# A nanobody interface with the sporulation protein Cse60

The target is the sporulation protein Cse60 from *Nitrosocosmicus*, or possibly one domain of it. The site lies almost entirely on its β-strands. The binder is a 124-residue nanobody, numbered sequentially along the chain rather than by an antibody scheme.

Target sequence: MNMTRVKIYHNQQLSDLEKNINEFLKKEEVRRLIDVKFIANSQNDVENYAALILYEENMNPDKEDPQIYE

Starting nanobody: QVKLEESGGGLVQAGGSLRLSCAASERTSSIAFMAWFRQAPGAEREFVAVIGRSPDLTYYADSVKGRFTISRDNAKVTVYLQMNNLKREDTAVYFCAVSQGNGIDDRGNGIDYWGQGTQVTVSS

The two are predicted to dock like this:
Amino acid sequence: MNMTRVKIYHNQQLSDLEKNINEFLKKEEVRRLIDVKFIANSQNDVENYAALILYEENMNPDKEDPQIYE
Amino acid sequence: QVKLEESGGGLVQAGGSLRLSCAASERTSSIAFMAWFRQAPGAEREFVAVIGRSPDLTYYADSVKGRFTISRDNAKVTVYLQMNNLKREDTAVYFCAVSQGNGIDDRGNGIDYWGQGTQVTVSS
């Protein structure tokens, strides 16, 4: 069974947001990326960067920590 | 510590509207996400909607998209949920939720504070 899920990140530095997205997409729970929506604006001289990640969840992820028990 | 006070729940006929409000007890710029979840009797808690610091960042569960609108008043540190065209399956306890962290998901991970809940009942 394929579950559609969402993960949302917010950062005030674009490089931090990029790292969060890339690290999330590597997770075993992420079977397939469906879409990413970027939002960027500046309010009161504060930068706001956000990403909404729509993905298909891997319904049978390995319960073990990766690379530790294998 | 942030405390959340929900209001606006109640009994409404199908097709009707309600507006939920949730005010945070402290003014703080650290709240990154404000969200609504709901739980029907005998069911798991389910995601409804989320809004980020930017009012342009919103996301809705498919079951409410087009009918519910989330909004946020940063000056009052208050989140709202406008619920239109209510259906019996919208009957649930609605929980306000806030996150001070960098990320949340639709399972409630990343939520730091939850409200007590407000009952919404949609009759026939």

Structures and binding effects alike are predictions from computer-generated interfaces, not measurements.

Initially, the nanobody's CDR3 runs alongside a target strand, with binder Asn102, Ile104 and Asp106 making backbone hydrogen bonds to target His10, Ile8 and Val6, respectively. CDR1 meets the same strand, while CDR2 extends over target Ile39, Asn41, Ala50 and Leu52. Mutations always refer to the binder. Each mutant is built on and compared with the current lead, the best design up to that point.

## The charged patch and the strand surface

The first mutant is D56E/R107Q. In CDR2, Asp56 only grazes target Ile39 and Asn41. In CDR3, Arg107 forms salt bridges with target Glu29 and Glu57, hydrogen-bonds to Tyr55 and lies against the like-charged Arg5. The pair is predicted to be neutral, so the starting design remains the lead. Glu56 hydrogen-bonds to target Asn41, Gln107 keeps only the packing on Arg5, and binder Arg53 leaves target His10. The new bond and relief of charge repulsion may offset the losses.

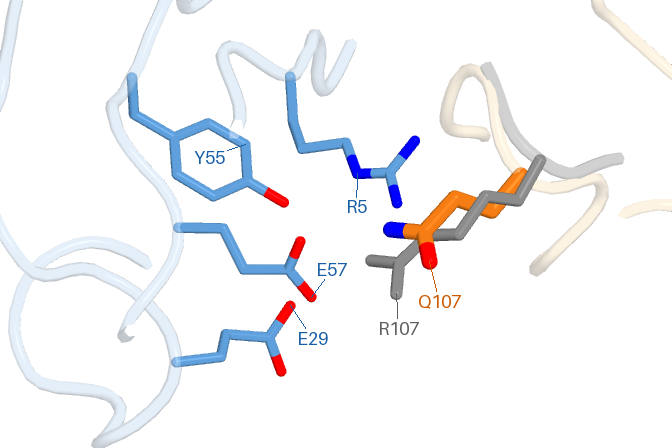
R107Q near target Arg5, Glu29, Tyr55 and Glu57, with the old side chain gray, the new one orange and target residues blue. Throughout, dashed lines are the polar contacts of just the one model drawn; the text goes by what most predictions agree on, which may be fewer bonds.

R53W/R107N replaces the same arginine along with CDR2 Arg53, which rests on target His10. Predicted affinity decreases. Trp53 spreads across target His10, Asn41, Asn48 and Ala50, while Asn107 trades the salt bridges for a hydrogen bond to Arg5. Binder Val50 and Ile104 take over from Leu57 on target Ile8. Broader contact does not ensure improvement, although neither mutation can be blamed individually.

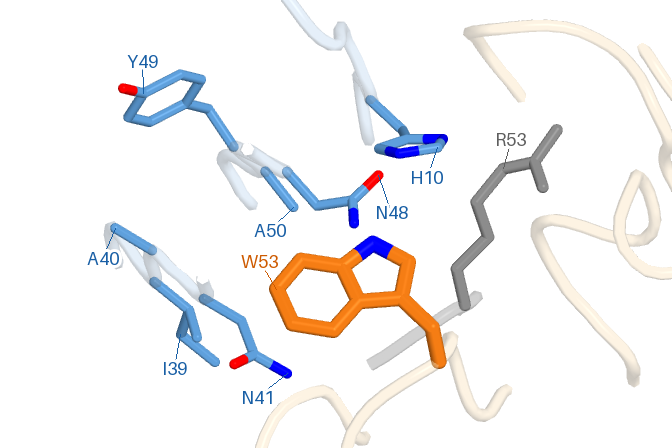
R53W beside target His10, Asn41, Asn48 and Ala50.

F33L/Y59W alters two aromatic residues: CDR1 Phe33, which covers target Ile8, Tyr9 and His10, and CDR2 Tyr59, which sits on Val6 and Leu52. The combination is predicted to be deleterious. Leu33 reaches only His10, and Trp59 touches Lys37 and Leu52 but not Val6. Binder Val50 again replaces Leu57 on target Ile8. Thinner coverage of the target strand is a plausible cause.

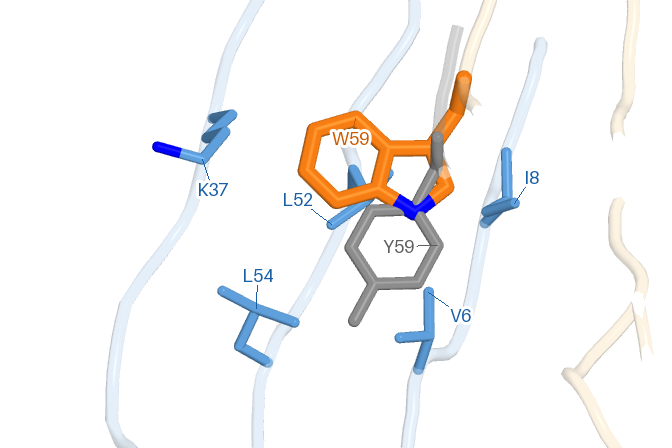
Y59W among target Val6, Ile8, Lys37, Leu52 and Leu54.

## CDR1 and CDR2 around target His10

In R53Q/P55F, the binder gives up the arginine against target His10 and a CDR2 proline that scarcely reaches Gln43. Predicted affinity increases, and this mutant becomes the current lead. Gln53 has no persistent contact, but Phe55 lies on target His10, Asn48 and Ala50. Binder Ser54 gains a backbone hydrogen bond to target Asn41, while Leu57 leaves Ala50. Added packing or a loop freed from proline's constraint could explain the gain, as could removal of the arginine.

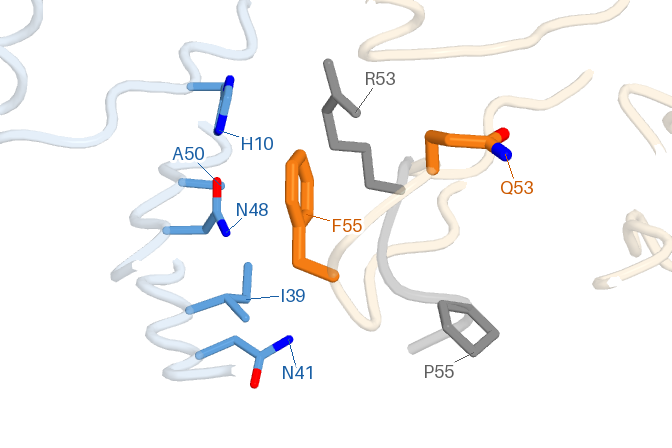
P55F and R53Q near target His10, Asn41, Asn48 and Ala50, with the old binder superimposed on the new pose.

S30R changes a CDR1 serine that has no lasting contact with the target. The predicted effect is neutral, and the mutation is not retained. Arg30 likewise finds no steady partner, so its charge presumably contributes little.

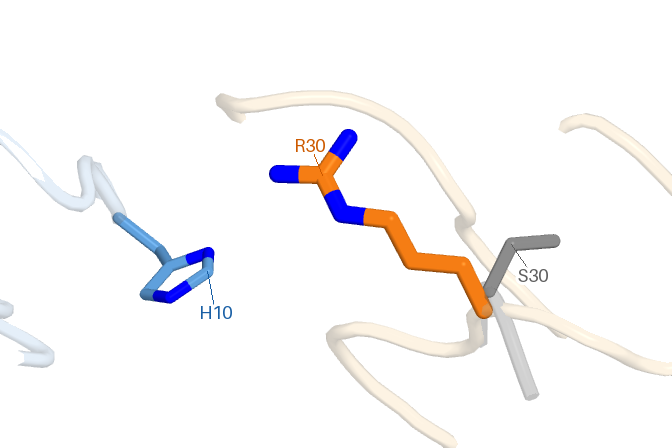
S30R in relation to target His10.

## The CDR3 strand and its flanks

Y59Q/D106E replaces Tyr59, now on target Val6, Leu52 and Leu54, and Asp106, which packs against target Arg5 and Val6 and pairs with the Val6 backbone. This is predicted to be strongly deleterious. No reliable pose emerges, so new contacts cannot be assigned. Losing a ring from a hydrophobic patch could be costly, as could lengthening the acidic side chain.

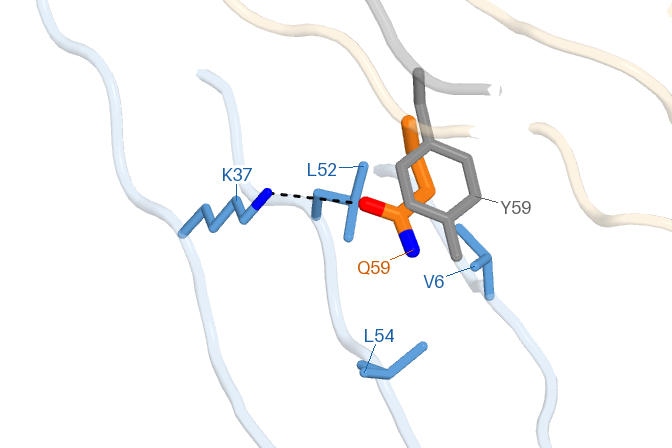
Y59Q with target Val6, Lys37, Leu52 and Leu54.

F33N/D105N puts asparagine in place of Phe33, which contacts target Ile8 and His10 in the current lead, and Asp105, which lies against target Lys7. Predicted affinity falls sharply, and the binding geometry is uncertain. The mutant removes both an aromatic surface and a negative charge beside a lysine, and either loss might be responsible.

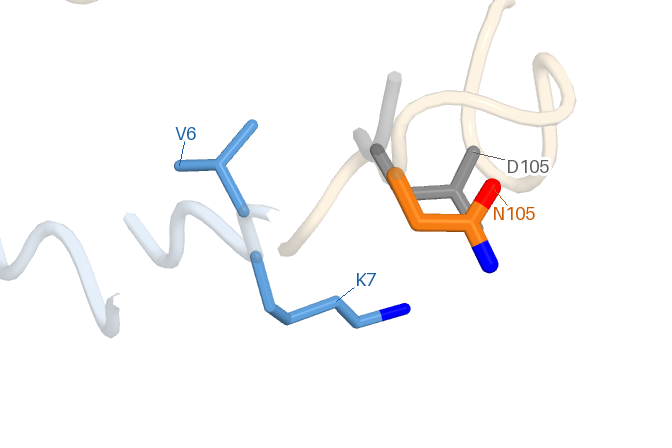
D105N next to target Val6 and Lys7.

N102D/D105W changes Asn102, the backbone partner of target His10, together with the aspartate against Lys7. A large decrease in affinity is predicted, again without a dependable pose. Loss of Asp105 is shared with the preceding mutant, which suggests that it matters, but the bulky tryptophan and the new charge at 102 are also possible causes.

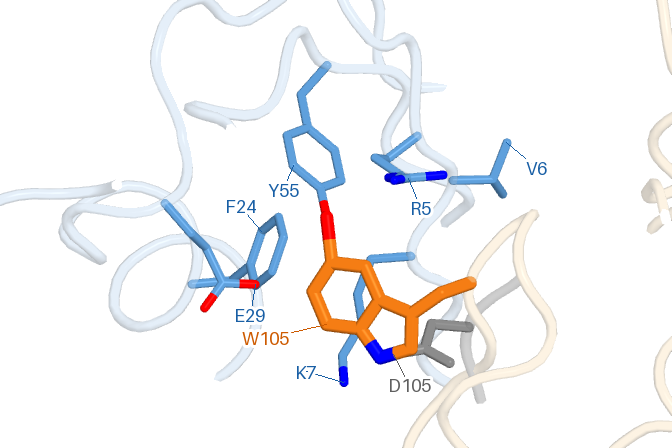
D105W amid target Arg5, Lys7, Phe24, Glu29 and Tyr55.

G103A adds a methyl group to a CDR3 glycine that only brushes target Ile8 and Tyr9. The mutation is predicted to be beneficial and joins R53Q/P55F in the current lead. Ala103 packs against Tyr9. Because this is a single mutation, the gain can be assigned to it. The methyl probably fills a small space beside the ring, and alanine may also restrict the loop's flexibility in favor of strand pairing.

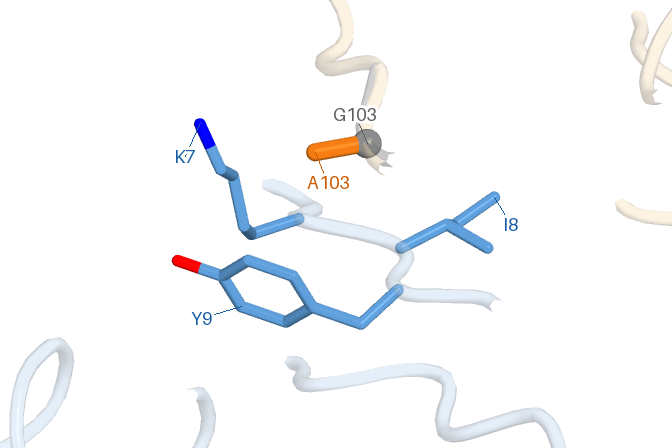
G103A alongside target Lys7, Ile8 and Tyr9.

## Hydrophobic surfaces and strand pairing

F55M/Y59F exchanges Phe55, now on target His10 and Ala50, and removes the hydroxyl from Tyr59, on Val6, Leu52 and Leu54. Predicted affinity is essentially unchanged, and the lead stands. Met55 keeps both partners and adds target Ile39, while Phe59 preserves the tyrosine's packing. Position 55 apparently need not be aromatic, and the hydroxyl at 59 seems dispensable.

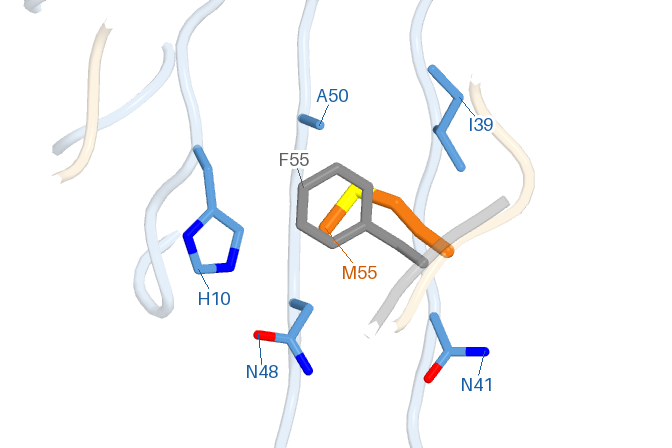
F55M near target His10, Ile39, Asn48 and Ala50.

Y59E/I104L changes the same tyrosine and Ile104, which meets target Ile8 through both backbone and side chain. The mutant is predicted to be deleterious. Glu59 forms a salt bridge with target Lys37 and still touches Leu52 and Leu54, but loses Val6. Leu104 retains both interactions with Ile8. Binder Val50 replaces Leu57 on that residue, and Phe55 gains target Ile39 and Asn41. An ion pair may be a poor substitute for the ring, or leucine may suit the strand less well than β-branched isoleucine.

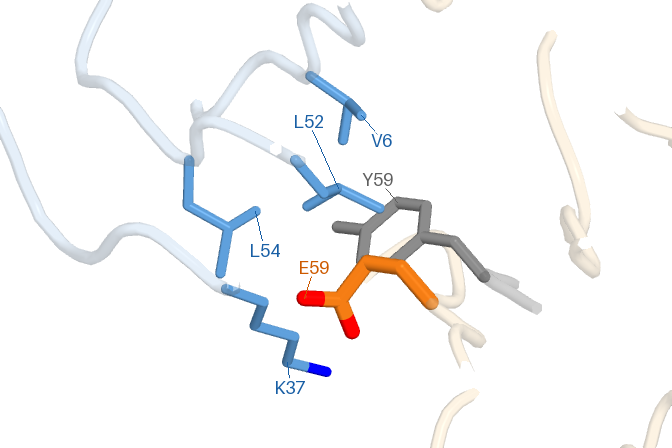
Y59E with target Val6, Lys37, Leu52 and Leu54.

N102W/R107L acts at both ends of the paired segment, where Asn102 bonds to the target His10 backbone and Arg107 bridges to Glu29 and Glu57 beside Arg5. Here predicted affinity decreases. Trp102 keeps the backbone bond and adds packing on target Asn11, Leu107 touches only Arg5, and binder Leu57 leaves Ile8. Leucine may fit this charged patch poorly, but the lost salt bridges are an incomplete explanation, since the neutral mutant containing Gln107 also lacked them.

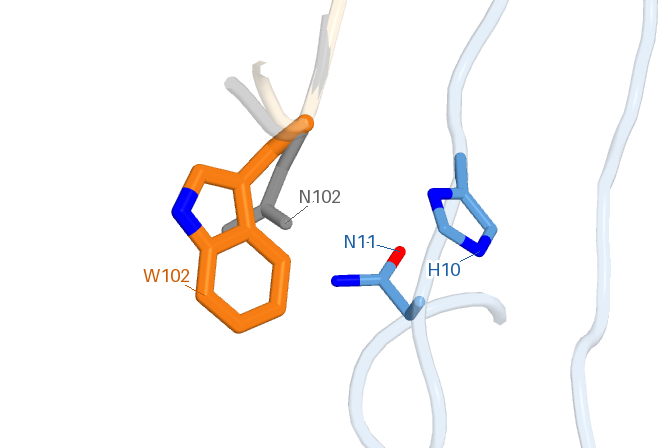
N102W beside target His10 and Asn11.

I104T/D105Q replaces the neighbors that contact target Ile8 and Lys7. The predicted effect is severely deleterious, and the complex cannot be placed with confidence. Threonine preserves β-branching but offers less hydrophobic surface, while glutamine removes the charge near Lys7. Either could weaken the middle of the paired segment.

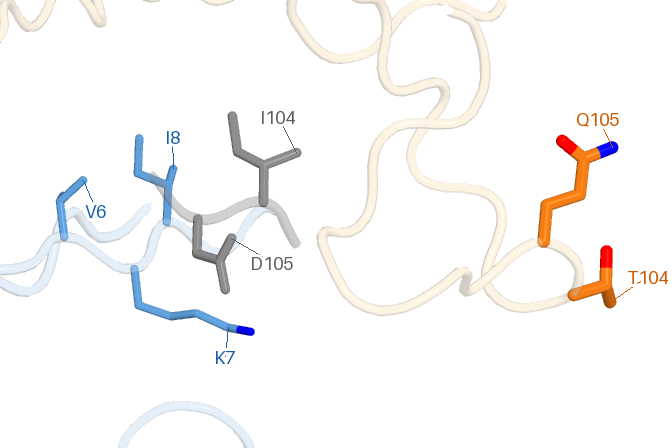
I104T and D105Q by target Val6, Lys7 and Ile8, with the mutant superimposed on the earlier design's pose.

A103L/I104E changes the alanine against target Tyr9 and the isoleucine against Ile8. Predicted affinity drops steeply. With no trustworthy pose, any explanation is tentative: leucine may exceed the space beside Tyr9, and glutamate would bring a charge against hydrophobic Ile8.

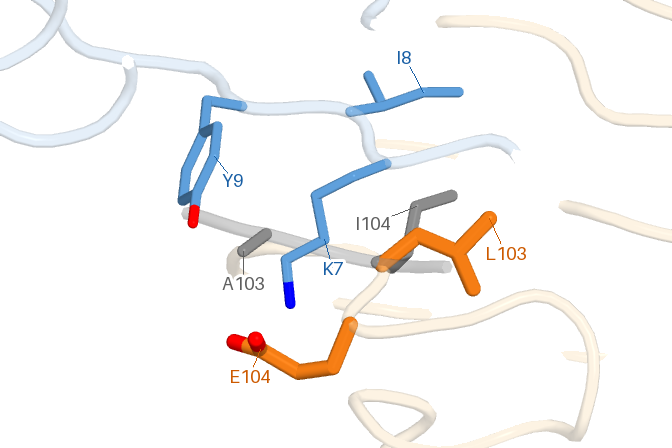
A103L and I104E by target Lys7, Ile8 and Tyr9, with the mutant overlaid on the earlier design's pose.

I104L/D106Y revisits the partner of target Ile8 and replaces Asp106, which makes a salt bridge with Arg5 and pairs with Val6. This combination is predicted to be deleterious. Both backbone bonds survive, and Tyr106 packs on target Arg5 and Glu57, hydrogen-bonding to the latter. However, the Arg5 salt bridge disappears, and binder Arg107 moves away from Arg5. Binder Val50, Phe55 and Leu57 shift as in Y59E/I104L. The lost charge pair may matter, but so may the leucine common to both mutants.

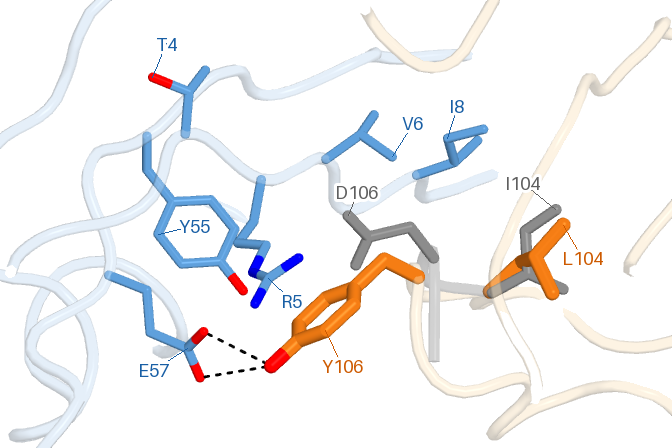
D106Y and I104L along target Arg5, Val6, Ile8 and Glu57.

## The rim near target His10 and Asn48

A32T/F55T introduces threonine at CDR1 Ala32, which only skims target His10, and at Phe55, which rests on His10 and Ala50. The pair is predicted to be beneficial and is carried forward. Thr32 now packs on His10, and Thr55 on target Asn48 and Ala50. Binder Phe33 regains target Tyr9, Ser54 meets Asn48, and Leu57 moves from Ile8 to Ala50. A smaller residue at 55 may let both loops settle while Thr32 takes over at His10, though their contributions are not separable.

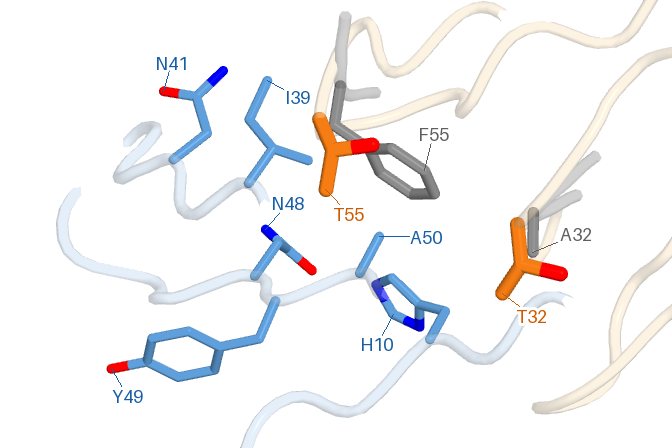
F55T and A32T around target His10, Asn41, Asn48 and Ala50.

S30R/S54Y changes Ser30, still without a steady partner, and Ser54, which has a backbone hydrogen bond to target Asn41 and packs on Asn48. No appreciable change in affinity is predicted, and neither mutation is kept. Arg30 just grazes target Gln12. Tyr54 preserves the serine's interactions and adds His10, but the contacts do not explain why this brings no gain.

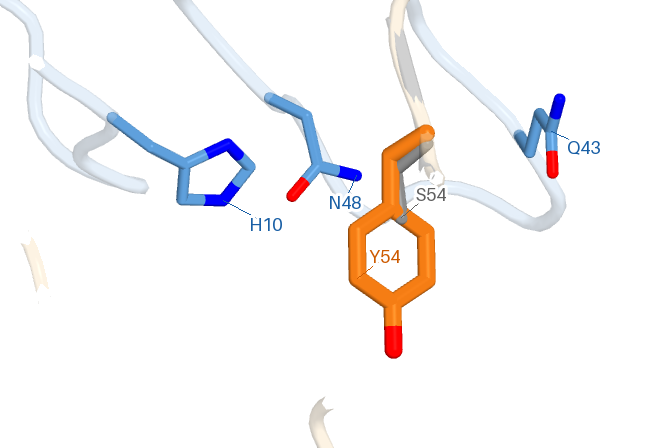
S54Y near target His10, Gln43 and Asn48.

## The assembled interface

The best design overall is A32T/R53Q/P55T/G103A, with position 55 having passed through phenylalanine. Its predicted affinity is much higher than that of the starting nanobody, and its interface is modelled with confidence.

Final nanobody: QVKLEESGGGLVQAGGSLRLSCAASERTSSITFMAWFRQAPGAEREFVAVIGQSTDLTYYADSVKGRFTISRDNAKVTVYLQMNNLKREDTAVYFCAVSQGNAIDDRGNGIDYWGQGTQVTVSS

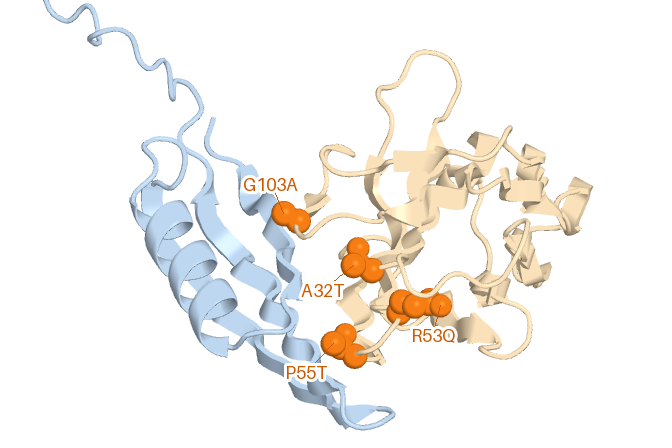
The final complex, with the target pale blue, the binder pale orange and side chains that differ from the start as orange spheres.

The predictions favor a binder whose CDR3 pairs with target Val6, Ile8 and His10 through backbone hydrogen bonds from positions 106, 104 and 102. Along this segment they favor Asn102, a small alanine at 103 against target Tyr9, isoleucine at 104 against Ile8, and aspartates at 105 and 106 beside Lys7 and Arg5. Binder Arg107 complements target Glu29 and Glu57, although glutamine is tolerated in one pairing.

Around that segment, the predictions favor Phe33 over target Ile8, Tyr9 and His10, and tyrosine or phenylalanine at 59 over Val6 and Leu52. Binder Val50 and Leu57 complete the hydrophobic cover. At the rim, compact threonines at 32 and 55 together suit target His10, Asn48 and Ala50, with binder Ser54 bonded to Asn41.

The changes to avoid are polar replacements at binder positions 33, 59 and 104, loss of the aspartates, and added bulk along the paired segment. These cautions rest on double mutants, so the responsibility of each residue is inferred. An extra contact or salt bridge is, by itself, a poor guide to predicted affinity at this site.